A binder for the bacterial UPF0102 protein AUK64_1632 faces a mixed chemical surface at this site. A helix presents leucines and isoleucines alongside a histidine, a tyrosine and a glycine, with acidic and basic side chains close by. The challenge is to cover the nonpolar parts while leaving each polar group either a partner or access to water.

Target sequence: MKVMAKHNELGKLGEEIALHYLIGKGYEIVERNWHNIHKEIDIIAKKGKELVIVEVKTRQSDEYGEPDAAVTRQKQSRLISAANAYLFEKKLDLGTRFDIISIVFQGEDPIINHIEDAFLP

Starting binder, a helical miniprotein of 72 residues: MSEEEKKKLKEEAKEFMKEQIEKQPDSFLSFLEHPKISKRMLEIIYGGYYEAFEDEDIKELIEYAKKVREKQ

In silico complex, binder last:
């Protein structure tokens, strides 16, 4: 079964695309693939005085999956917890924003949907 | 848009890209050399201001990233 290798490759490409999409939109990239024990954040960016926590979702258009914007309440809770851990670790007192970047490949072409303020803590 | 304005926007886009390369040369080199990253994908990701990029421009950015990495 090679499903994990295929998903890992697609996910890595999606994260690269999301990172460069944000750069092109004027975001400052602060961290990528931040990890603390069981806490993970795909991309941490900054725009103005706001820290932006970004979850990247990537899929091929011919695959079954959740709607583009959907992030489970469990995942939302984990991201909020991770953001708080990051702020504590870095001793930062910044407002935070939670975004989702959904990338759906239609063949080799990415369809990028950036959802700002996707959920509130 | 005039040809002069288009050329100016292209040069501004290249300067922006070089500034970002300075900050993360390995990331940009990996991205620009990725076998699935095409000029079409760059236009999608960075928007219409980069649609004037030719293969020569992309090669220039790759060479720049290699030089920045070499100095680190």
């Amino acid at each position: 079964m090679k499903v994990m290798a295929k998903h890992n490759e697609l996910g890595k490409l999606g994260e690269e695309i999301a990172l460069h999409y944000l750069i092109g939109k004027g975001y400052e990239i602060v961290e990528r693939n931040w990890h603390n024990i069981h806490k993970e954040i795909d991309i941490i960016a900054k725009k103005g005085k706001e820290l932006v926590i970004v979850e990247v979702k990537t899929r091929q258009s011919d695959e079954y999956g959740e709607p583009d914007a959907a992030v489970t309440r469990q995942k939302q809770s984990r991201l909020i917890s991770a953001a708080n851990a990051y702020l504590f670790e870095k001793k930062l007192d910044l407002g935070t924003r939670f975004d989702i970047i959904s990338i759906v490949f239609q063949g080799e072409d990415p369809i990028i949907n950036h959802i700002e303020d996707a959920f509130l803590p | 848009m005039s040809e002069e304005e288009k050329k100016k926007l292209k040069e501004e886009a290249k300067e922006f890209m070089k500034e970002q390369i300075e900050k993360q040369p390995d990331s940009f080199l990996s991205f620009l050399e990725h076998p699935k990253i095409s000029k079409r994908m760059l236009e999608i990701i960075y928007g219409g201001y980069y649609e004037a990029f030719e293969d020569e421009d992309i090669k220039e950015l790759i060479e720049y990233a290699k030089k920045v990495r070499e100095k680190q």

All structures and outcomes here come from computation, and none has been confirmed by experiment.

At the start, binder Phe16, Gln20 and Phe28 gather around target Ile23, while binder Phe28, Phe31, Ile45 and Tyr46 surround target His20. Binder Ser27 hydrogen-bonds to target Arg32, and binder Arg40 forms a salt bridge with target Asp109. Every replacement is made in the binder, and each mutant is built from and compared with the baseline, the best design so far.

## Mutant 1

Problem: Do the predictions support prioritizing Gln20 to Glu with Ile44 to Asn?

Solution: No, predicted binding falls. In the baseline, Gln20 in helix 1 rests on target Ile23, and Ile44 in helix 3 grazes target Pro110 and Ile112. The mutant has no reliable pose. Added charge or polarity beside these nonpolar groups could be costly, but the two effects cannot be separated.

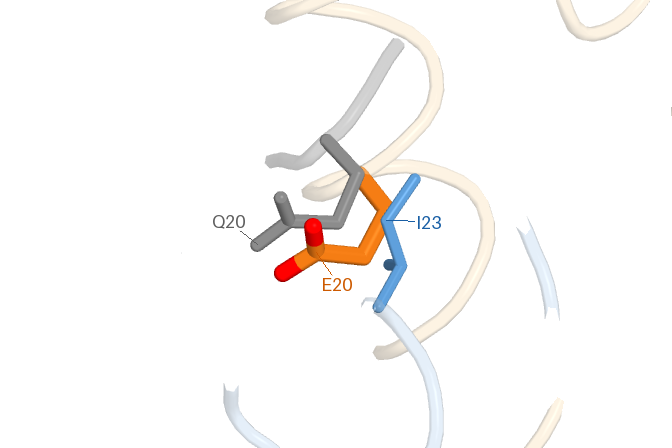
Gln20 to Glu near target Ile23, with the old side chain gray, the new one orange and the target's residues blue. In every panel, a dashed line is a polar contact in that particular model; the text goes by what most predictions agree on, which may be fewer bonds.

## Mutant 2

Problem: How should Gln24 to His rank against the baseline?

Solution: Level with it in predicted binding, so the baseline stays. Gln24, in a binder loop, brushes target Leu19 and Ile29. The flat histidine ring sits more fully against Ile29, but apparently adds too little to matter.

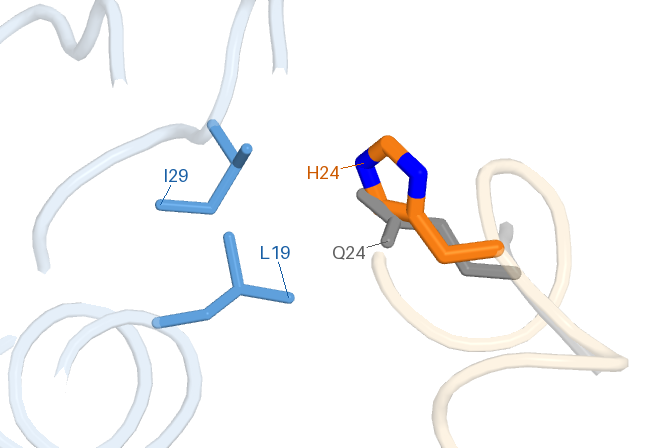
Gln24 to His beside target Leu19 and Ile29.

## Mutant 3

Problem: What does Tyr46 to Phe do to the interaction?

Solution: It loosens the modelled interaction. Tyr46, in binder helix 3, lies against target His20 and Gly24 and hydrogen-bonds to that histidine. Phenylalanine keeps the ring but lacks the hydroxyl, so loss of this bond is the likely cause, although the mutant cannot be placed with confidence.

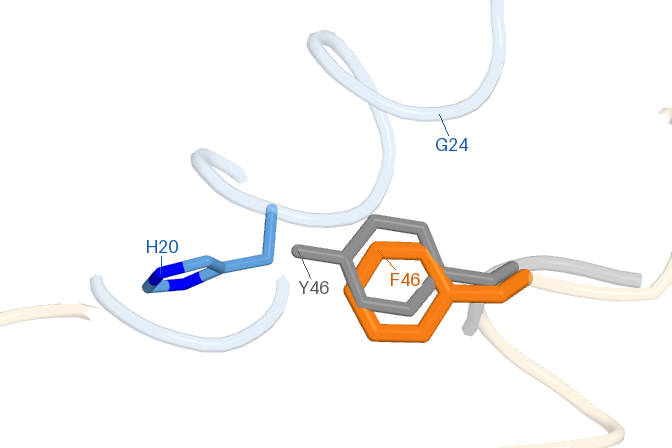
Tyr46 to Phe beside target His20 and Gly24.

## Mutant 4

Problem: Should a mutant combining Met41 to Phe and Tyr46 to Phe be expected to bind worse than the baseline?

Solution: Yes, it is predicted to bind worse. Met41, in binder helix 3, originally contacts target Pro110. The mutant, whose pose is uncertain, puts a rigid ring there and again removes the hydroxyl facing target His20. Since Tyr46 to Phe is unfavorable alone, this says little about Phe41.

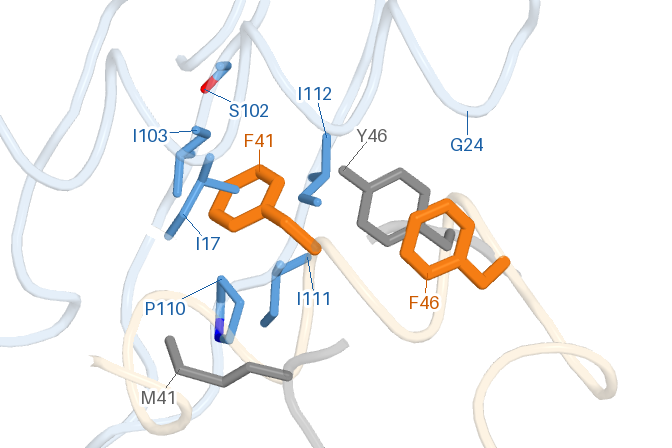
Met41 to Phe and Tyr46 to Phe, laid onto the earlier design's pose, with target residues including Ile17, Gly24 and Pro110.

## Mutant 5

Problem: Does Gln20 to Glu with Gln24 to His deserve priority?

Solution: Yes, predicted binding rises, and both replacements enter the baseline. Binder Glu20 keeps the contact with target Ile23 and adds a salt bridge to target Arg32, which His24 now grazes. Elsewhere, binder Ile44 reaches target Asp109, while binder Phe16 and Phe28 leave target Ile23 and binder His34 eases off target Leu13. As His24 alone is neutral, the new charge pair is a plausible source of the gain, though it may need His24 beside it.

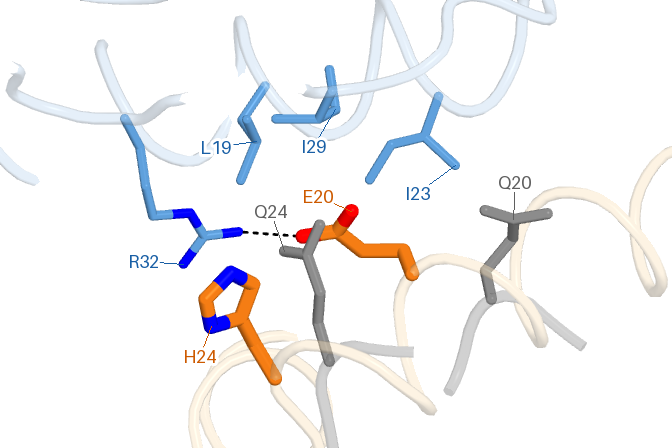
Gln20 to Glu and Gln24 to His with target Leu19, Ile23, Ile29 and Arg32.

## Mutant 6

Problem: Where does Ile37 to Tyr with Ile45 to Val rank?

Solution: Far below the baseline in predicted binding. Binder loop residue Ile37 leans on target Leu13, and Ile45 in helix 3 covers target Ile17, His20 and Tyr21. Enlarging one and shortening the other may spoil the fit along the target helix, but no dependable pose shows which matters.

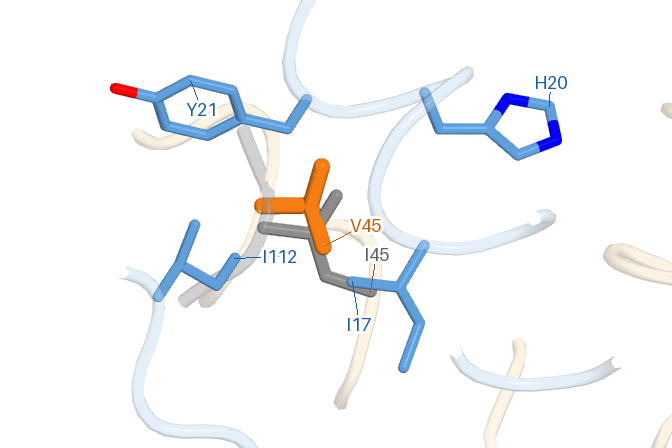
Ile45 to Val with target Ile17, His20, Tyr21 and Ile112.

## Mutant 7

Problem: What happens to the interaction with His34 to Asn and Met41 to Phe?

Solution: It is predicted to loosen. Beforehand, binder loop residue His34 only skims target Leu13, and Met41 meets target Pro110. The mutant's placement is unresolved, so the contacts do not explain the loss.

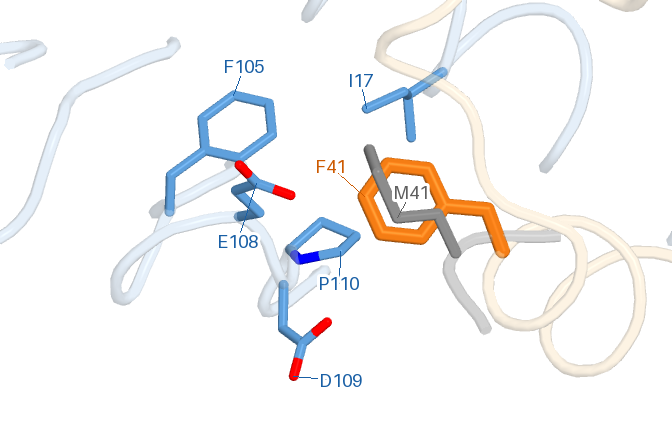
Met41 to Phe with target Ile17, Phe105, Glu108, Asp109 and Pro110.

## Mutant 8

Problem: Is Ile37 to Leu expected to weaken binding?

Solution: Yes, predicted binding is far worse. Ile37 sits against target Leu13, whereas the leucine mutant finds no convincing pose. The two side chains have the same size and similar hydrophobicity, which suggests that shape matters: isoleucine branches nearer the backbone and may brace this binder loop.

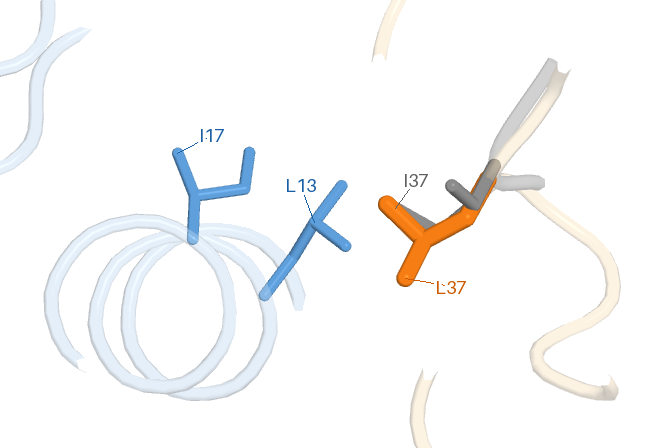
Ile37 to Leu beside target Leu13 and Ile17.

## Mutant 9

Problem: Should Lys23 to Arg with His34 to Tyr be a priority?

Solution: No, computed binding falls sharply. Lys23, in binder helix 1, hydrogen-bonds to the backbone of target Ile29, and His34 lightly touches target Leu13. Both replacements are bulkier and might not fit, but the mutant's geometry is uncertain and neither can be singled out.

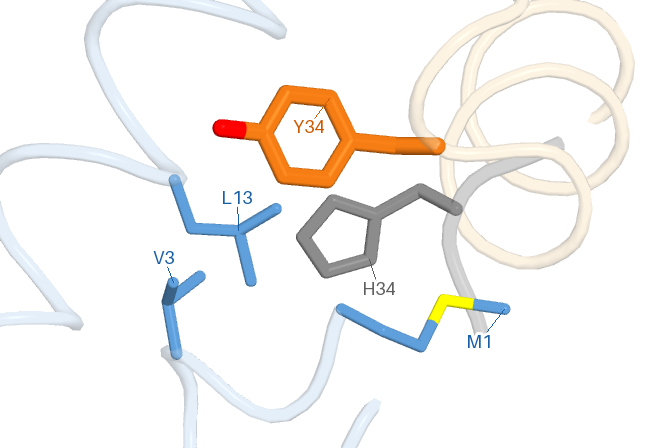
His34 to Tyr with target Met1, Val3 and Leu13.

## Mutant 10

Problem: How does Met41 to Phe alone rank against this baseline?

Solution: Far below it in predicted binding. Binder Met41 rests on target Pro110, and no trustworthy pose emerges with phenylalanine. In this particular sequence, a flexible chain may be easier to accommodate than a rigid ring.

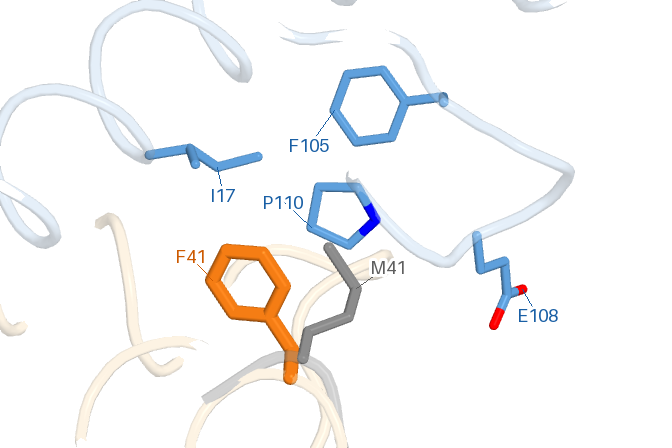
Met41 to Phe with target Ile17, Phe105, Glu108 and Pro110.

## Mutant 11

Problem: What does Tyr49 to Asn do to the interaction?

Solution: Nothing notable; the modelled interaction holds and the baseline stays. Tyr49, in binder helix 3, covers target Gly24 and Lys25, while asparagine makes no lasting contact. Among other shifts, binder Phe16 gains target Ile23 and Gly24, perhaps compensating for the missing ring.

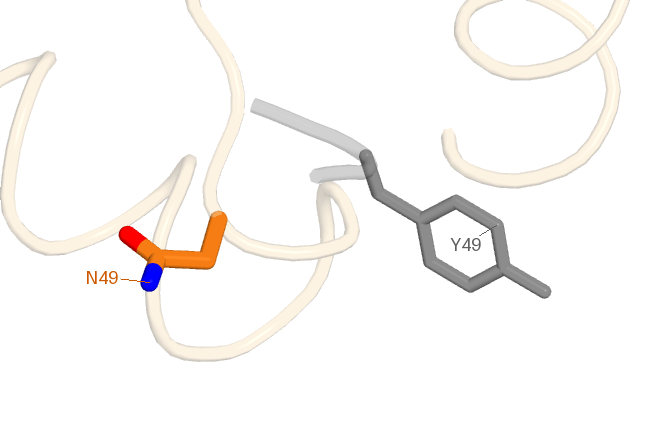
Tyr49 to Asn, with the old binder laid onto the new pose.

## Mutant 12

Problem: Would His34 to Asn with Ile37 to Leu be expected to bind worse?

Solution: Yes, much worse by prediction. Both binder residues originally face target Leu13, Ile37 more closely, and the mutant has no well-defined pose. Leu37 alone causes a large loss, so Asn34 need not be responsible, but it offers no rescue.

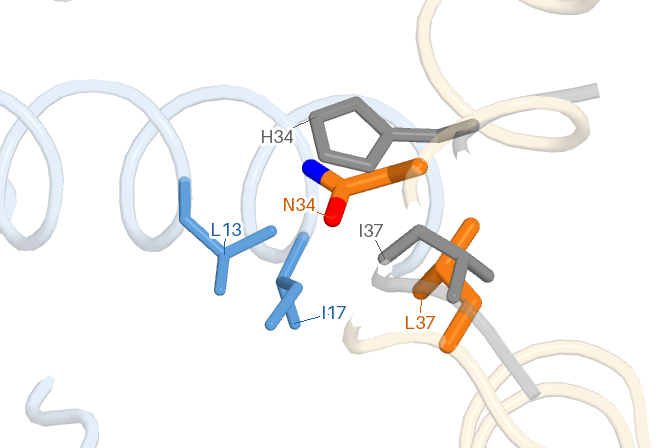
Ile37 to Leu and His34 to Asn beside target Leu13 and Ile17.

## Mutant 13

Problem: Is Lys14 to Arg with Glu33 to Gln worth prioritizing?

Solution: Yes, predicted binding rises, and both are carried forward. Neither position, in binder helices 1 and 2 respectively, steadily touches the target before or after. However, binder Phe16 and Phe28 regain target Ile23, Phe16 leaves target Gly26, and binder Ser27 gains a hydrogen bond to target His20. The effect seems indirect, perhaps through how the helices settle, and cannot be assigned to either replacement.

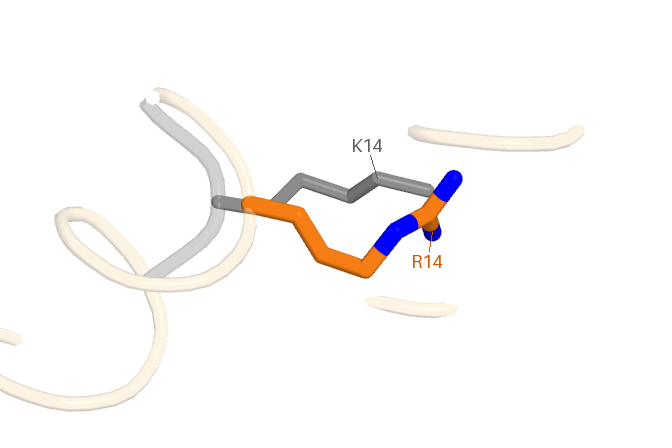
Lys14 to Arg, with the old binder laid onto the new pose.

## Mutant 14

Problem: How should Glu20 to Asp with Ser27 to Ala be ranked?

Solution: Far below the baseline in computed binding. Ser27, in binder helix 2, hydrogen-bonds to target Glu16, His20 and Arg32. Binder Glu20 lies on target Ile23, by now without its salt bridge. Alanine removes the hydroxyl and aspartate shortens the reach, so either could hurt; the mutant cannot be reliably positioned.

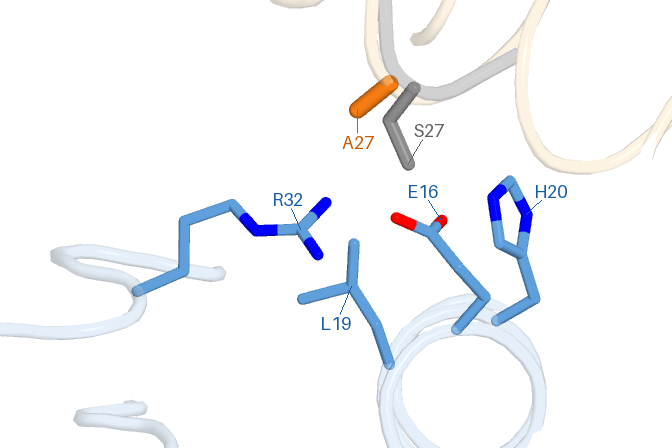
Ser27 to Ala, laid onto the earlier design's pose, with target Glu16, Leu19, His20 and Arg32.

## Mutant 15

Problem: What does Met41 to Phe do to the interaction in the present baseline?

Solution: It tightens the predicted interaction and is kept. Where methionine meets only target Pro110, the ring reaches target Ile17, Asp109, Pro110 and Ile112, bridging helix, loop and strand. Binder Ser38 gains a hydrogen bond to target Asp109 and binder Tyr46 settles on target Ile23 and Gly24, while binder Ile45 gives up target Ile17 and Tyr21.

The same replacement fares very badly in mutant 10, which differs only in lacking Arg14 and Gln33. That pair presumably seats the binder so that the ring can fit.

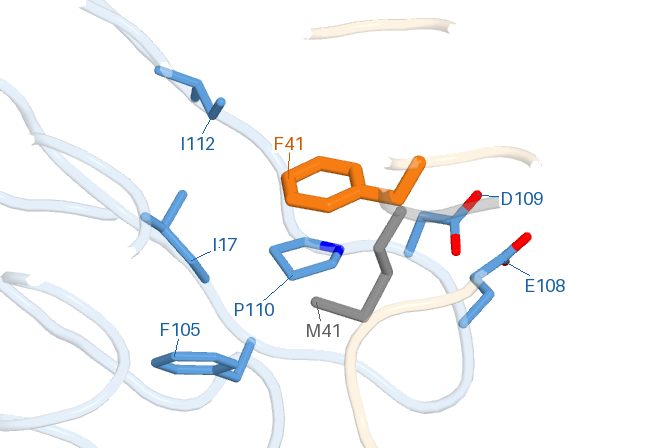
Met41 to Phe with target residues including Ile17, Asp109, Pro110 and Ile112.

## Mutant 16

Problem: With Phe41 in place, is His34 to Asn with Ile37 to Leu expected to weaken binding?

Solution: Yes, predicted binding is far worse. Binder position 34 loses target Leu13, while position 37 keeps Leu13 but loses target Ile17. The bond from binder Ser38 to target Asp109 also disappears. New contacts, such as binder Lys36 with target Glu108, apparently do not make up for the disturbed loop.

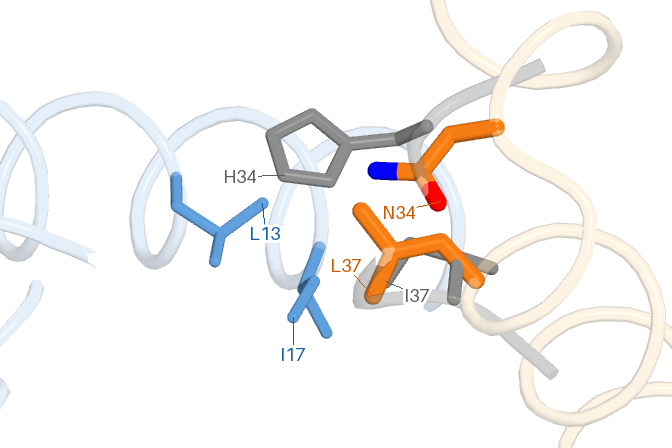
Ile37 to Leu and His34 to Asn with target Leu13 and Ile17.

## Mutant 17

Problem: Should Ile45 to Ala with Tyr46 to Ala be prioritized?

Solution: No, predicted binding drops steeply. Both binder residues press on target His20, with Ile45 also reaching target Ile112 and Tyr46 covering target Ile23 and Gly24. Alanines remove much of that nonpolar surface and the tyrosine's hydrogen bond to His20, which probably explains why no clear pose remains.

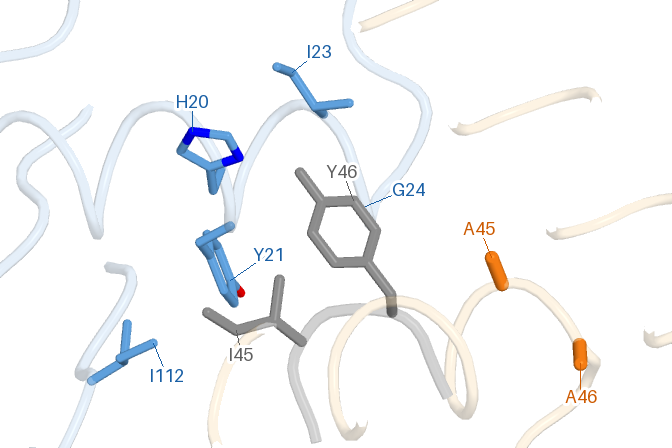
Ile45 to Ala and Tyr46 to Ala, laid onto the earlier design's pose, with target His20, Tyr21, Ile23, Gly24 and Ile112.

## Mutant 18

Problem: Where does Ile37 to Leu alone rank against the baseline carrying Phe41?

Solution: Far below it in modelled binding. Ile37 contacts target Leu13 and Ile17, but leucine holds neither steadily. Binder Phe31 also loses target Glu16 and Ile17, and binder Ser38 its bond to target Asp109, although binder Ile45 regains Ile17. This supports the inference that isoleucine's shape helps position its neighbors.

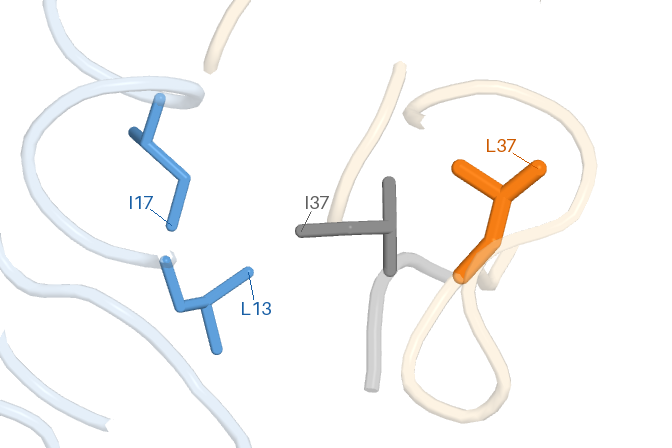
Ile37 to Leu with target Leu13 and Ile17.

## What the target wants

The best design is mutant 15, which is predicted to bind far better than the start. It carries Lys14 to Arg, Gln20 to Glu, Gln24 to His, Glu33 to Gln and Met41 to Phe.

Final sequence: MSEEEKKKLKEEAREFMKEEIEKHPDSFLSFLQHPKISKRFLEIIYGGYYEAFEDEDIKELIEYAKKVREKQ

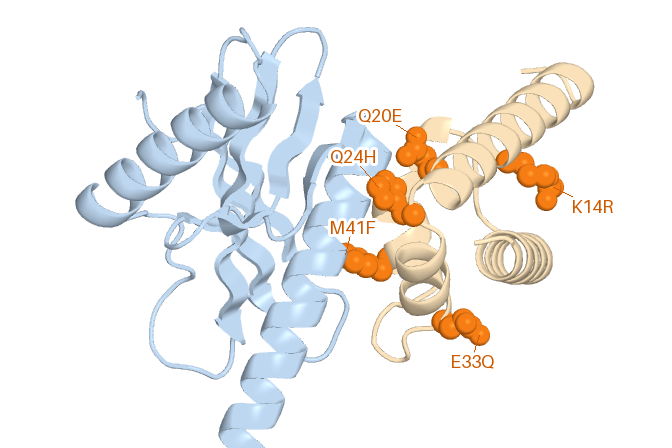
The whole final complex, with the target pale blue, the binder pale orange and the side chains that differ from the start as orange spheres.

The predictions favor a nonpolar cover over target Leu13, Ile17 and Ile23, with hydroxyl partners for target His20. On the binder, that means isoleucine at 37, tyrosine at 46 and, on evidence from paired replacements only, serine at 27 and isoleucine at 45. Binder Phe16, Phe28 and Phe31 supply further aromatic packing, though they are never varied.

The predictions also favor binder Glu20 with His24, near target Ile23 and Ile29, and Arg14 with Gln33, which make no steady target contact. Phenylalanine at 41, against target Ile17 and Pro110, is favored only once that second pair is present, so a rejected replacement can merit another look after the baseline changes. The ring at binder position 49 appears dispensable. The changes to avoid, by these predictions, are swapping Ile37 even for leucine, removing the Tyr46 hydroxyl, and trimming positions 20 and 27 or 45 and 46 together.